Minibinder variants against a Nudix hydrolase domain-containing protein

The target was a Nudix hydrolase domain-containing protein from Oscillospiraceae.

Target sequence: MSNRFYAVCGILEIGGKILFVRHTYGPAKERILIPGGYVKENELPTDAIRRELFEETGVSAEADSVFAVQFRTQQWIIVFKLKYISGDPKSDGYENSEVLLLTPDEAVKRGDITNMSRAILNAYINDRDNTLNKGAYRSISLKNEIFEIFGI

Starting binder sequence: MTRDEVIERIARFLRRYMGDKTRKFQMDALFYYASGGKVDADFIEDLKRPLEGKPRDGSVSLEARYELRDIVIAFVSGSASDEEIARRLRALG

Every structure and binding outcome here came from computation, not measurement.

1. When the binder carried T22V, its predicted affinity fell sharply, and the starting sequence remained the parent. Thr22, in the binder's second helix, had only grazed target Tyr94, yet the valine design could not be placed reliably on the target. Valine is about the same size as threonine but has no hydroxyl, so a polar role may have been lost. The faint original contact did not explain so large a drop.

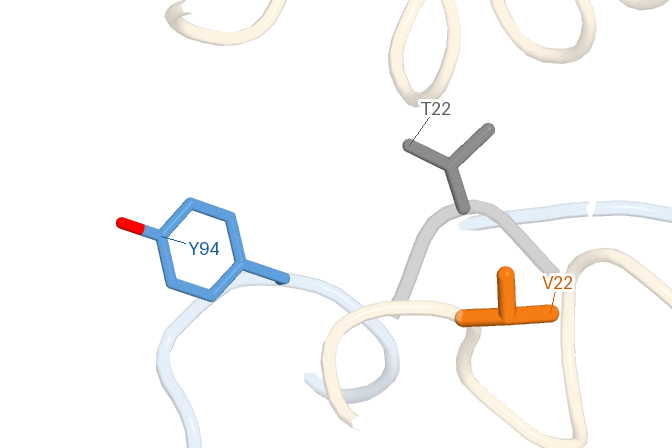
T22V beside target Tyr94, with the old side chain in gray, the new one in orange and the target in blue. Dashes in these pictures mark polar contacts in a single prediction; the text follows the consensus of the predictions, so the two can differ.

2. For E52D, the computed binding improved, and this design became the parent. The binder loop residue rested against target Tyr94 both before and after it was shortened. Elsewhere, binder Ala11 met target Arg4, and binder Asp20 formed a salt bridge with target Lys40 while nearing the like-charged Glu55. Binder Asp28 was no longer close to the negative charge of target Glu95, although binder Phe31 and Ser35 lost contacts. The benefit may have come from this wider resettling.

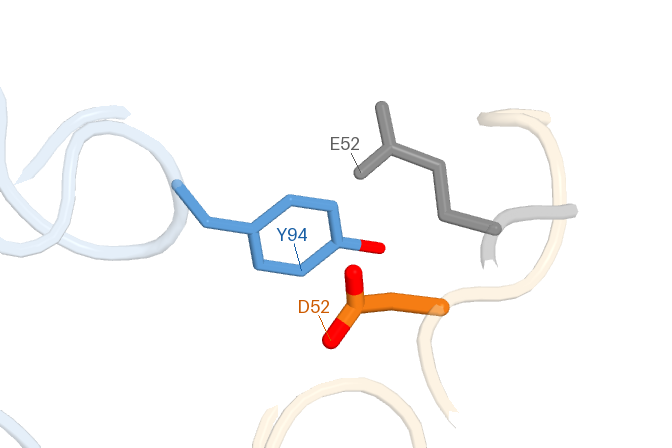
E52D beside target Tyr94.

3. With L30R, the modelled complex seemed far more loosely bound, and the mutation was dropped. Leu30, in the binder's second helix, had lain against the ring of target Phe5, whereas the arginine design had no dependable binding arrangement. A long, charged side chain was probably a poor substitute for leucine on this nonpolar surface.

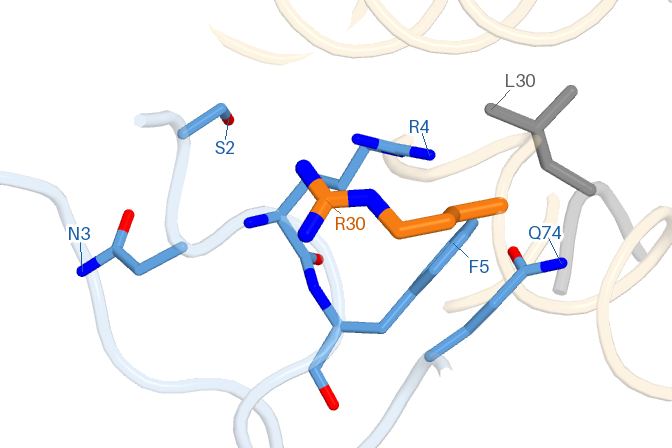
L30R laid onto the parent's pose, with target Ser2, Asn3, Arg4, Phe5 and Gln74.

4. With E8D, the binder's expected affinity stayed about where it was, and the parent was retained. Glu8, in the binder's first helix, had hydrogen-bonded to target Ser2 and both leaned on and formed a salt bridge with target Arg4. The shorter aspartate kept only the salt bridge, which suggested that the charge pairing mattered more than the extra reach.

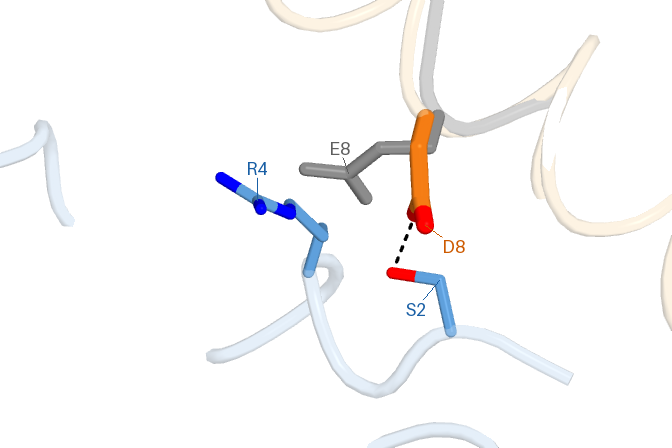
E8D with target Ser2 and Arg4.

5. When D28A was applied, binding was predicted to weaken greatly, so the parent stood. Asp28, in the binder's second helix, had nestled against target Tyr25 and Tyr38 and hydrogen-bonded to both. A carboxylate is a good acceptor for tyrosine hydroxyls, and alanine's methyl group cannot fill that role. Losing those bonds was a likely reason that no trustworthy complex emerged.

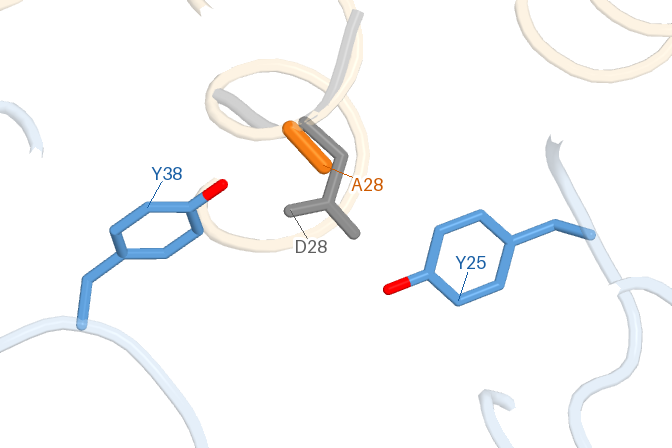
D28A laid onto the parent's pose, with target Tyr25 and Tyr38.

6. Once the binder carried D28Y+D52M, its computed affinity fell steeply, and neither mutation was kept. Binder Asp28 had bonded to target Tyr25 and Tyr38, and binder Asp52 had touched target Tyr94, but the new residues could not be located on the target with any certainty. A bulky ring at position 28 may have disrupted the polar contacts, though its effect could not be separated from that of the loop methionine.

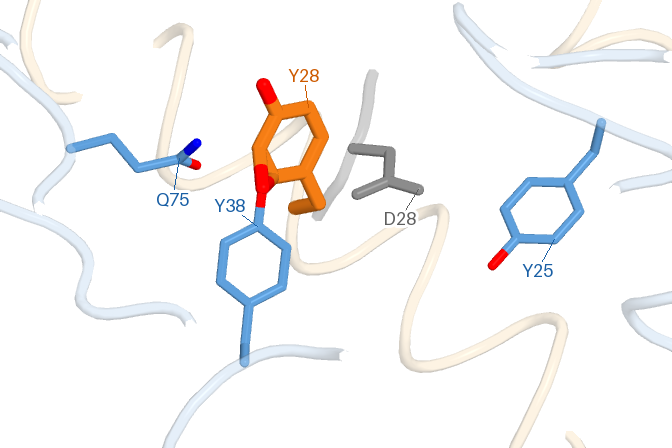
D28Y with target Tyr25, Tyr38 and Gln75.

7. For D28W, the prediction was much weaker binding than the parent's, and the design was set aside. Tryptophan replaced the small acid that had engaged target Tyr25 and Tyr38 with a large, uncharged ring system, and no convincing bound structure resulted. Since alanine had also fared badly, the site seemed to depend on aspartate's combination of compact shape and hydrogen-bond acceptors.

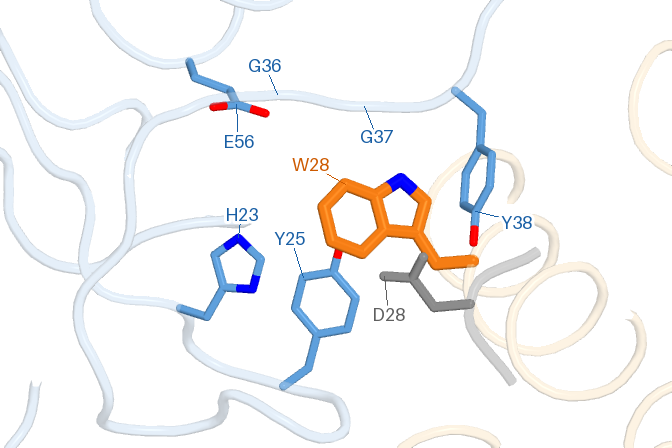
D28W with target His23, Tyr25, Gly36, Gly37, Tyr38 and Glu56.

8. With A34L, the modelled complex seemed about as tightly bound as before, and the parent did not change. Ala34, late in the binder's second helix, had made a backbone hydrogen bond to target Gln74. Leucine instead pressed against target Phe5 and Gln74. There was evidently room for a larger side chain, but the added nonpolar contact may only have offset the lost bond.

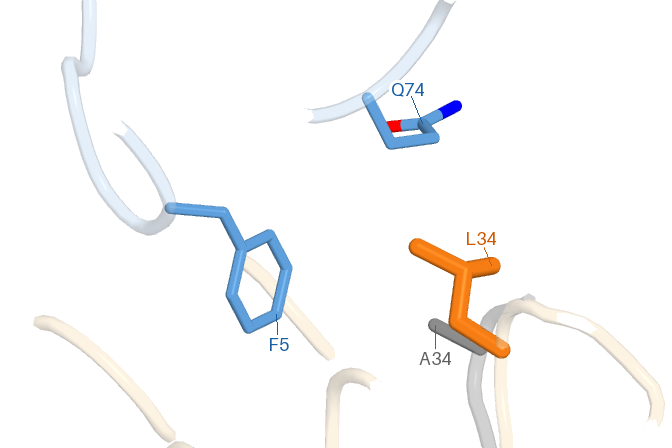
A34L with target Phe5 and Gln74.

9. With E8D+R15D, the predicted affinity rose, and both first-helix mutations passed into the new parent. Binder Asp8 again kept only its salt bridge to target Arg4. Binder Arg15 had rested on target Glu41, whereas Asp15 hydrogen-bonded to that residue's backbone despite their like charges. Binder Arg23 also gained a bond to the backbone of target Val39, while binder Asp4 lost its salt bridge to target Arg4. E8D alone had been neutral in the same parent, so the gain probably came from R15D, by itself or in concert with E8D.

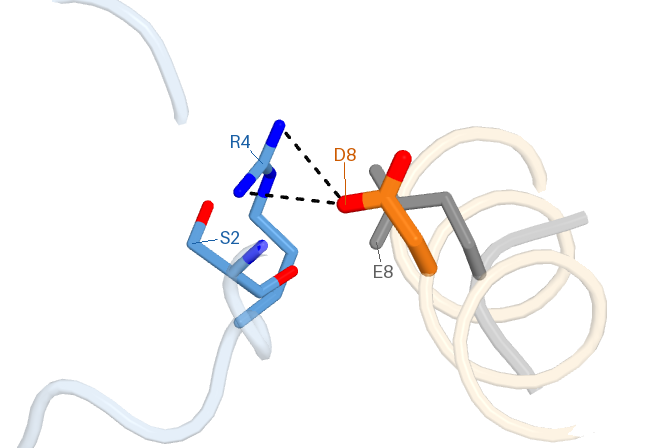
E8D shown against target Ser2 and Arg4.

10. When K21G+D28A was applied, the modelled hold on the target weakened, and the pair was discarded. Lys21, in the binder's second helix, had formed salt bridges with target Asp92 and Glu95, bonded to the Glu55 backbone and lain along Tyr94. Glycine scarcely reached target Tyr94 and Glu95, and binder Ala28 only brushed target Tyr25 and Tyr38. Either loss could have contributed. The contacts did not explain why this drop was milder than that of D28A alone in the earlier parent.

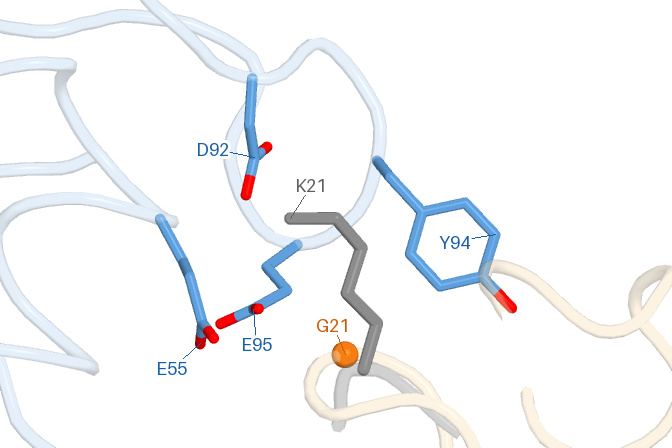
K21G with target Glu55, Asp92, Tyr94 and Glu95.

11. When the binder carried R49Y, its expected affinity fell, so arginine was retained. From a binder loop, Arg49 had hydrogen-bonded to the backbone of target Thr24 and Tyr94, while tyrosine made only glancing contact with Tyr94. Arginine's flexible chain and several donor groups probably let it span backbone sites that a rigid ring could not. Added packing elsewhere, on target Arg4 and Asp92, did not make up the difference.

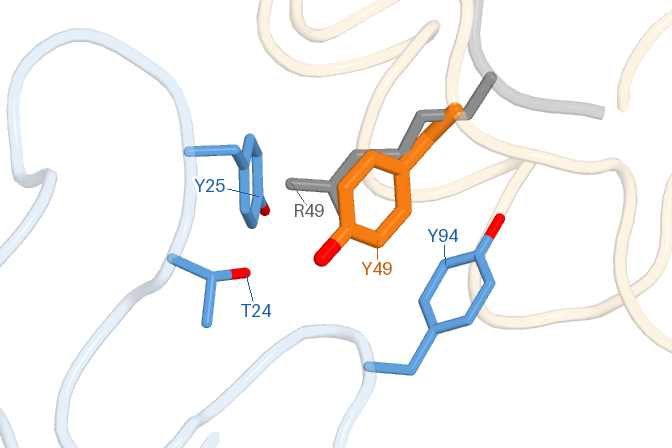
R49Y with target Thr24, Tyr25 and Tyr94.

12. For F25I, the computed binding improved greatly, and this design became the parent. In the binder's second helix, isoleucine touched the same target residues as phenylalanine had: Tyr25, Tyr94 and Glu95. Nearby, binder Arg23 gained a bond to the backbone of target Tyr38, and binder Lys24 shifted its packing from target Tyr38 to Glu95. Binder Lys21 traded its salt bridge with target Asp92 for simple packing and lost its bond to target Glu55. The smaller, branched side chain may have let the helix seat better.

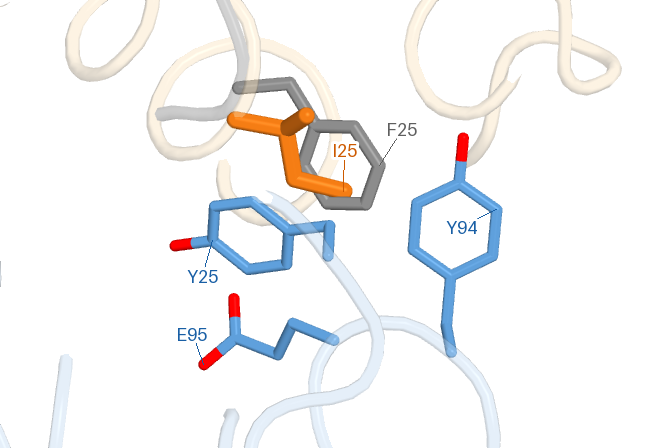
F25I with target Tyr25, Tyr94 and Glu95.

13. With M27G, the predicted complex seemed much more loosely bound, and the mutation was not carried forward. Met27, in the binder's second helix, had lain against target Phe5 and Tyr38, which glycine hardly reached. Binder Arg23 also lost its bonds to the target backbone and its contact with target Lys40. Glycine both removes nonpolar surface and tends to destabilize helices, which could explain why the damage spread beyond the mutated position.

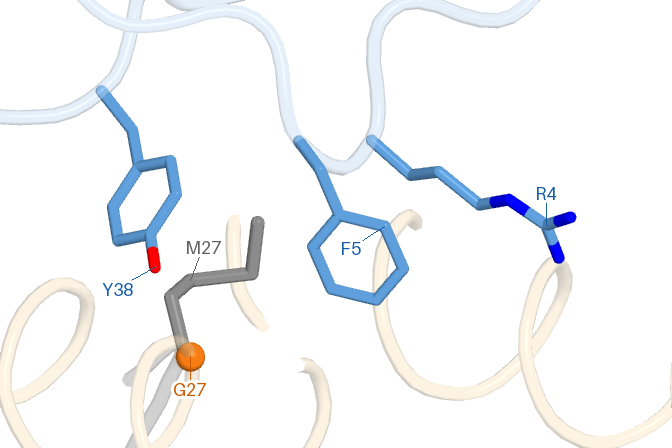
M27G with target Arg4, Phe5 and Tyr38.

14. With R23Y+F31M, both in the second helix, the computed affinity held roughly steady, and the parent was kept. Binder Arg23 had bonded to the backbone of target Tyr38 and Val39 and touched Lys40, though it lay near the like-charged target Arg51. Tyrosine gave up those bonds and rested on target Tyr38 and Lys40. Binder Met31 met target Phe5 and Gln75, as Phe31 had. New packing and relief of repulsion may have balanced the lost bonds, but neither mutation was tested alone.

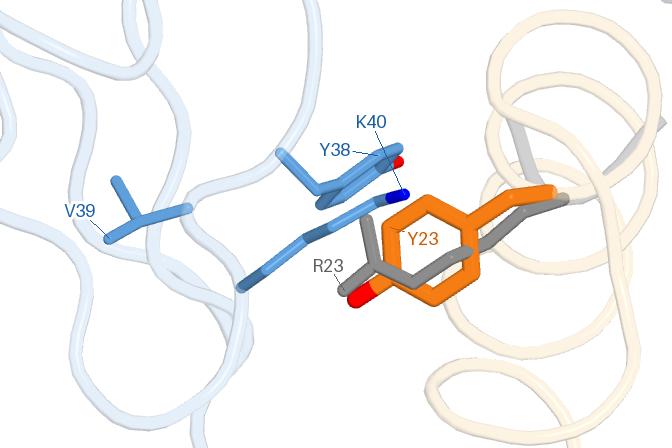
R23Y with target Tyr38, Val39 and Lys40.

15. When D42K+D52L was applied, binding was expected to weaken, and both mutations were left behind. Asp42, in the binder's third helix, had formed a salt bridge with target Lys29, whereas lysine found no lasting partner. In the binder loop, Leu52 still lay against target Tyr94. The charge reversal was the more visible loss, although a cost from the leucine could not be excluded.

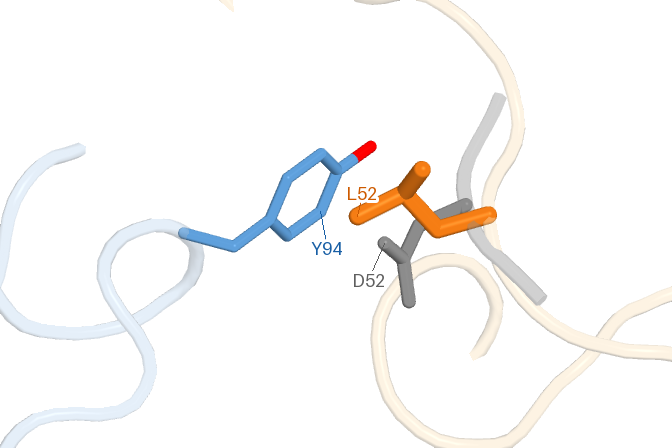
D52L beside target Tyr94.

16. Once the binder carried R23V, its predicted affinity fell, and the parent stood. Valine made no sustained contact where binder Arg23 had reached target Tyr38, Val39 and Lys40, and binder Asp20 lost its salt bridge to target Arg51. Since tyrosine had been tolerated here alongside F31M, the position seemed to need a side chain long enough to reach the target more than it needed a positive charge.

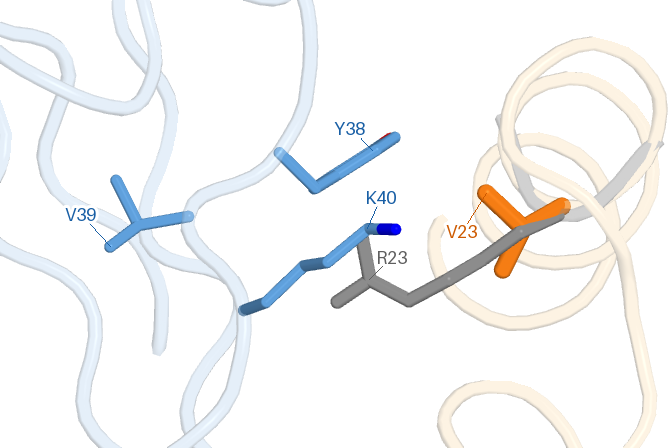
R23V with target Tyr38, Val39 and Lys40.

The best overall was design 12, which carried E8D+R15D+F25I+E52D and was predicted to bind far better than the starting binder, with a confidently modelled interface.

Final binder sequence: MTRDEVIDRIARFLDRYMGDKTRKIQMDALFYYASGGKVDADFIEDLKRPLDGKPRDGSVSLEARYELRDIVIAFVSGSASDEEIARRLRALG

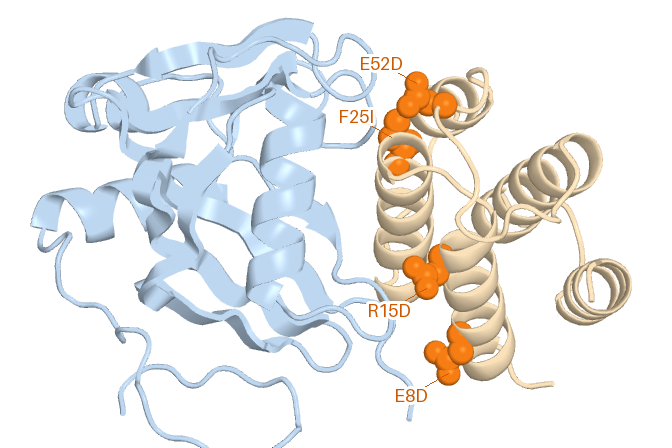
The whole final complex, with the target in pale blue, the binder in pale orange and the side chains that differ from the start as orange spheres.

The predictions favored a binder whose second helix carried the interface, matching nonpolar side chains to the target's aromatic rings and polar groups to its hydroxyls and backbone. They preferred isoleucine to phenylalanine at binder position 25, against target Tyr25, Tyr94 and Glu95, and aspartate at position 28 to bond with target Tyr25 and Tyr38. They also favored nonpolar Met27 and Leu30 over target Phe5, and a long side chain at position 23. Binder Thr22, which hydrogen-bonded to target Tyr94 in the final model, appeared to need its hydroxyl. Binder Lys24 paired with target Glu56 and Glu95, though it was never varied.

Around that helix, the predictions favored binder Arg49 for reaching the target backbone, aspartate over glutamate at position 52, and either acid at position 8 facing target Arg4. Support for binder Asp15 near target Glu41, and for binder Asp42 opposite target Lys29, came from paired mutations and was less direct. Extra bulk at binder position 34 brought no predicted gain. The binder changes to avoid were alanine or aromatic rings at 28, glycine at 27, arginine at 30, valine at 22 or 23, and tyrosine at 49.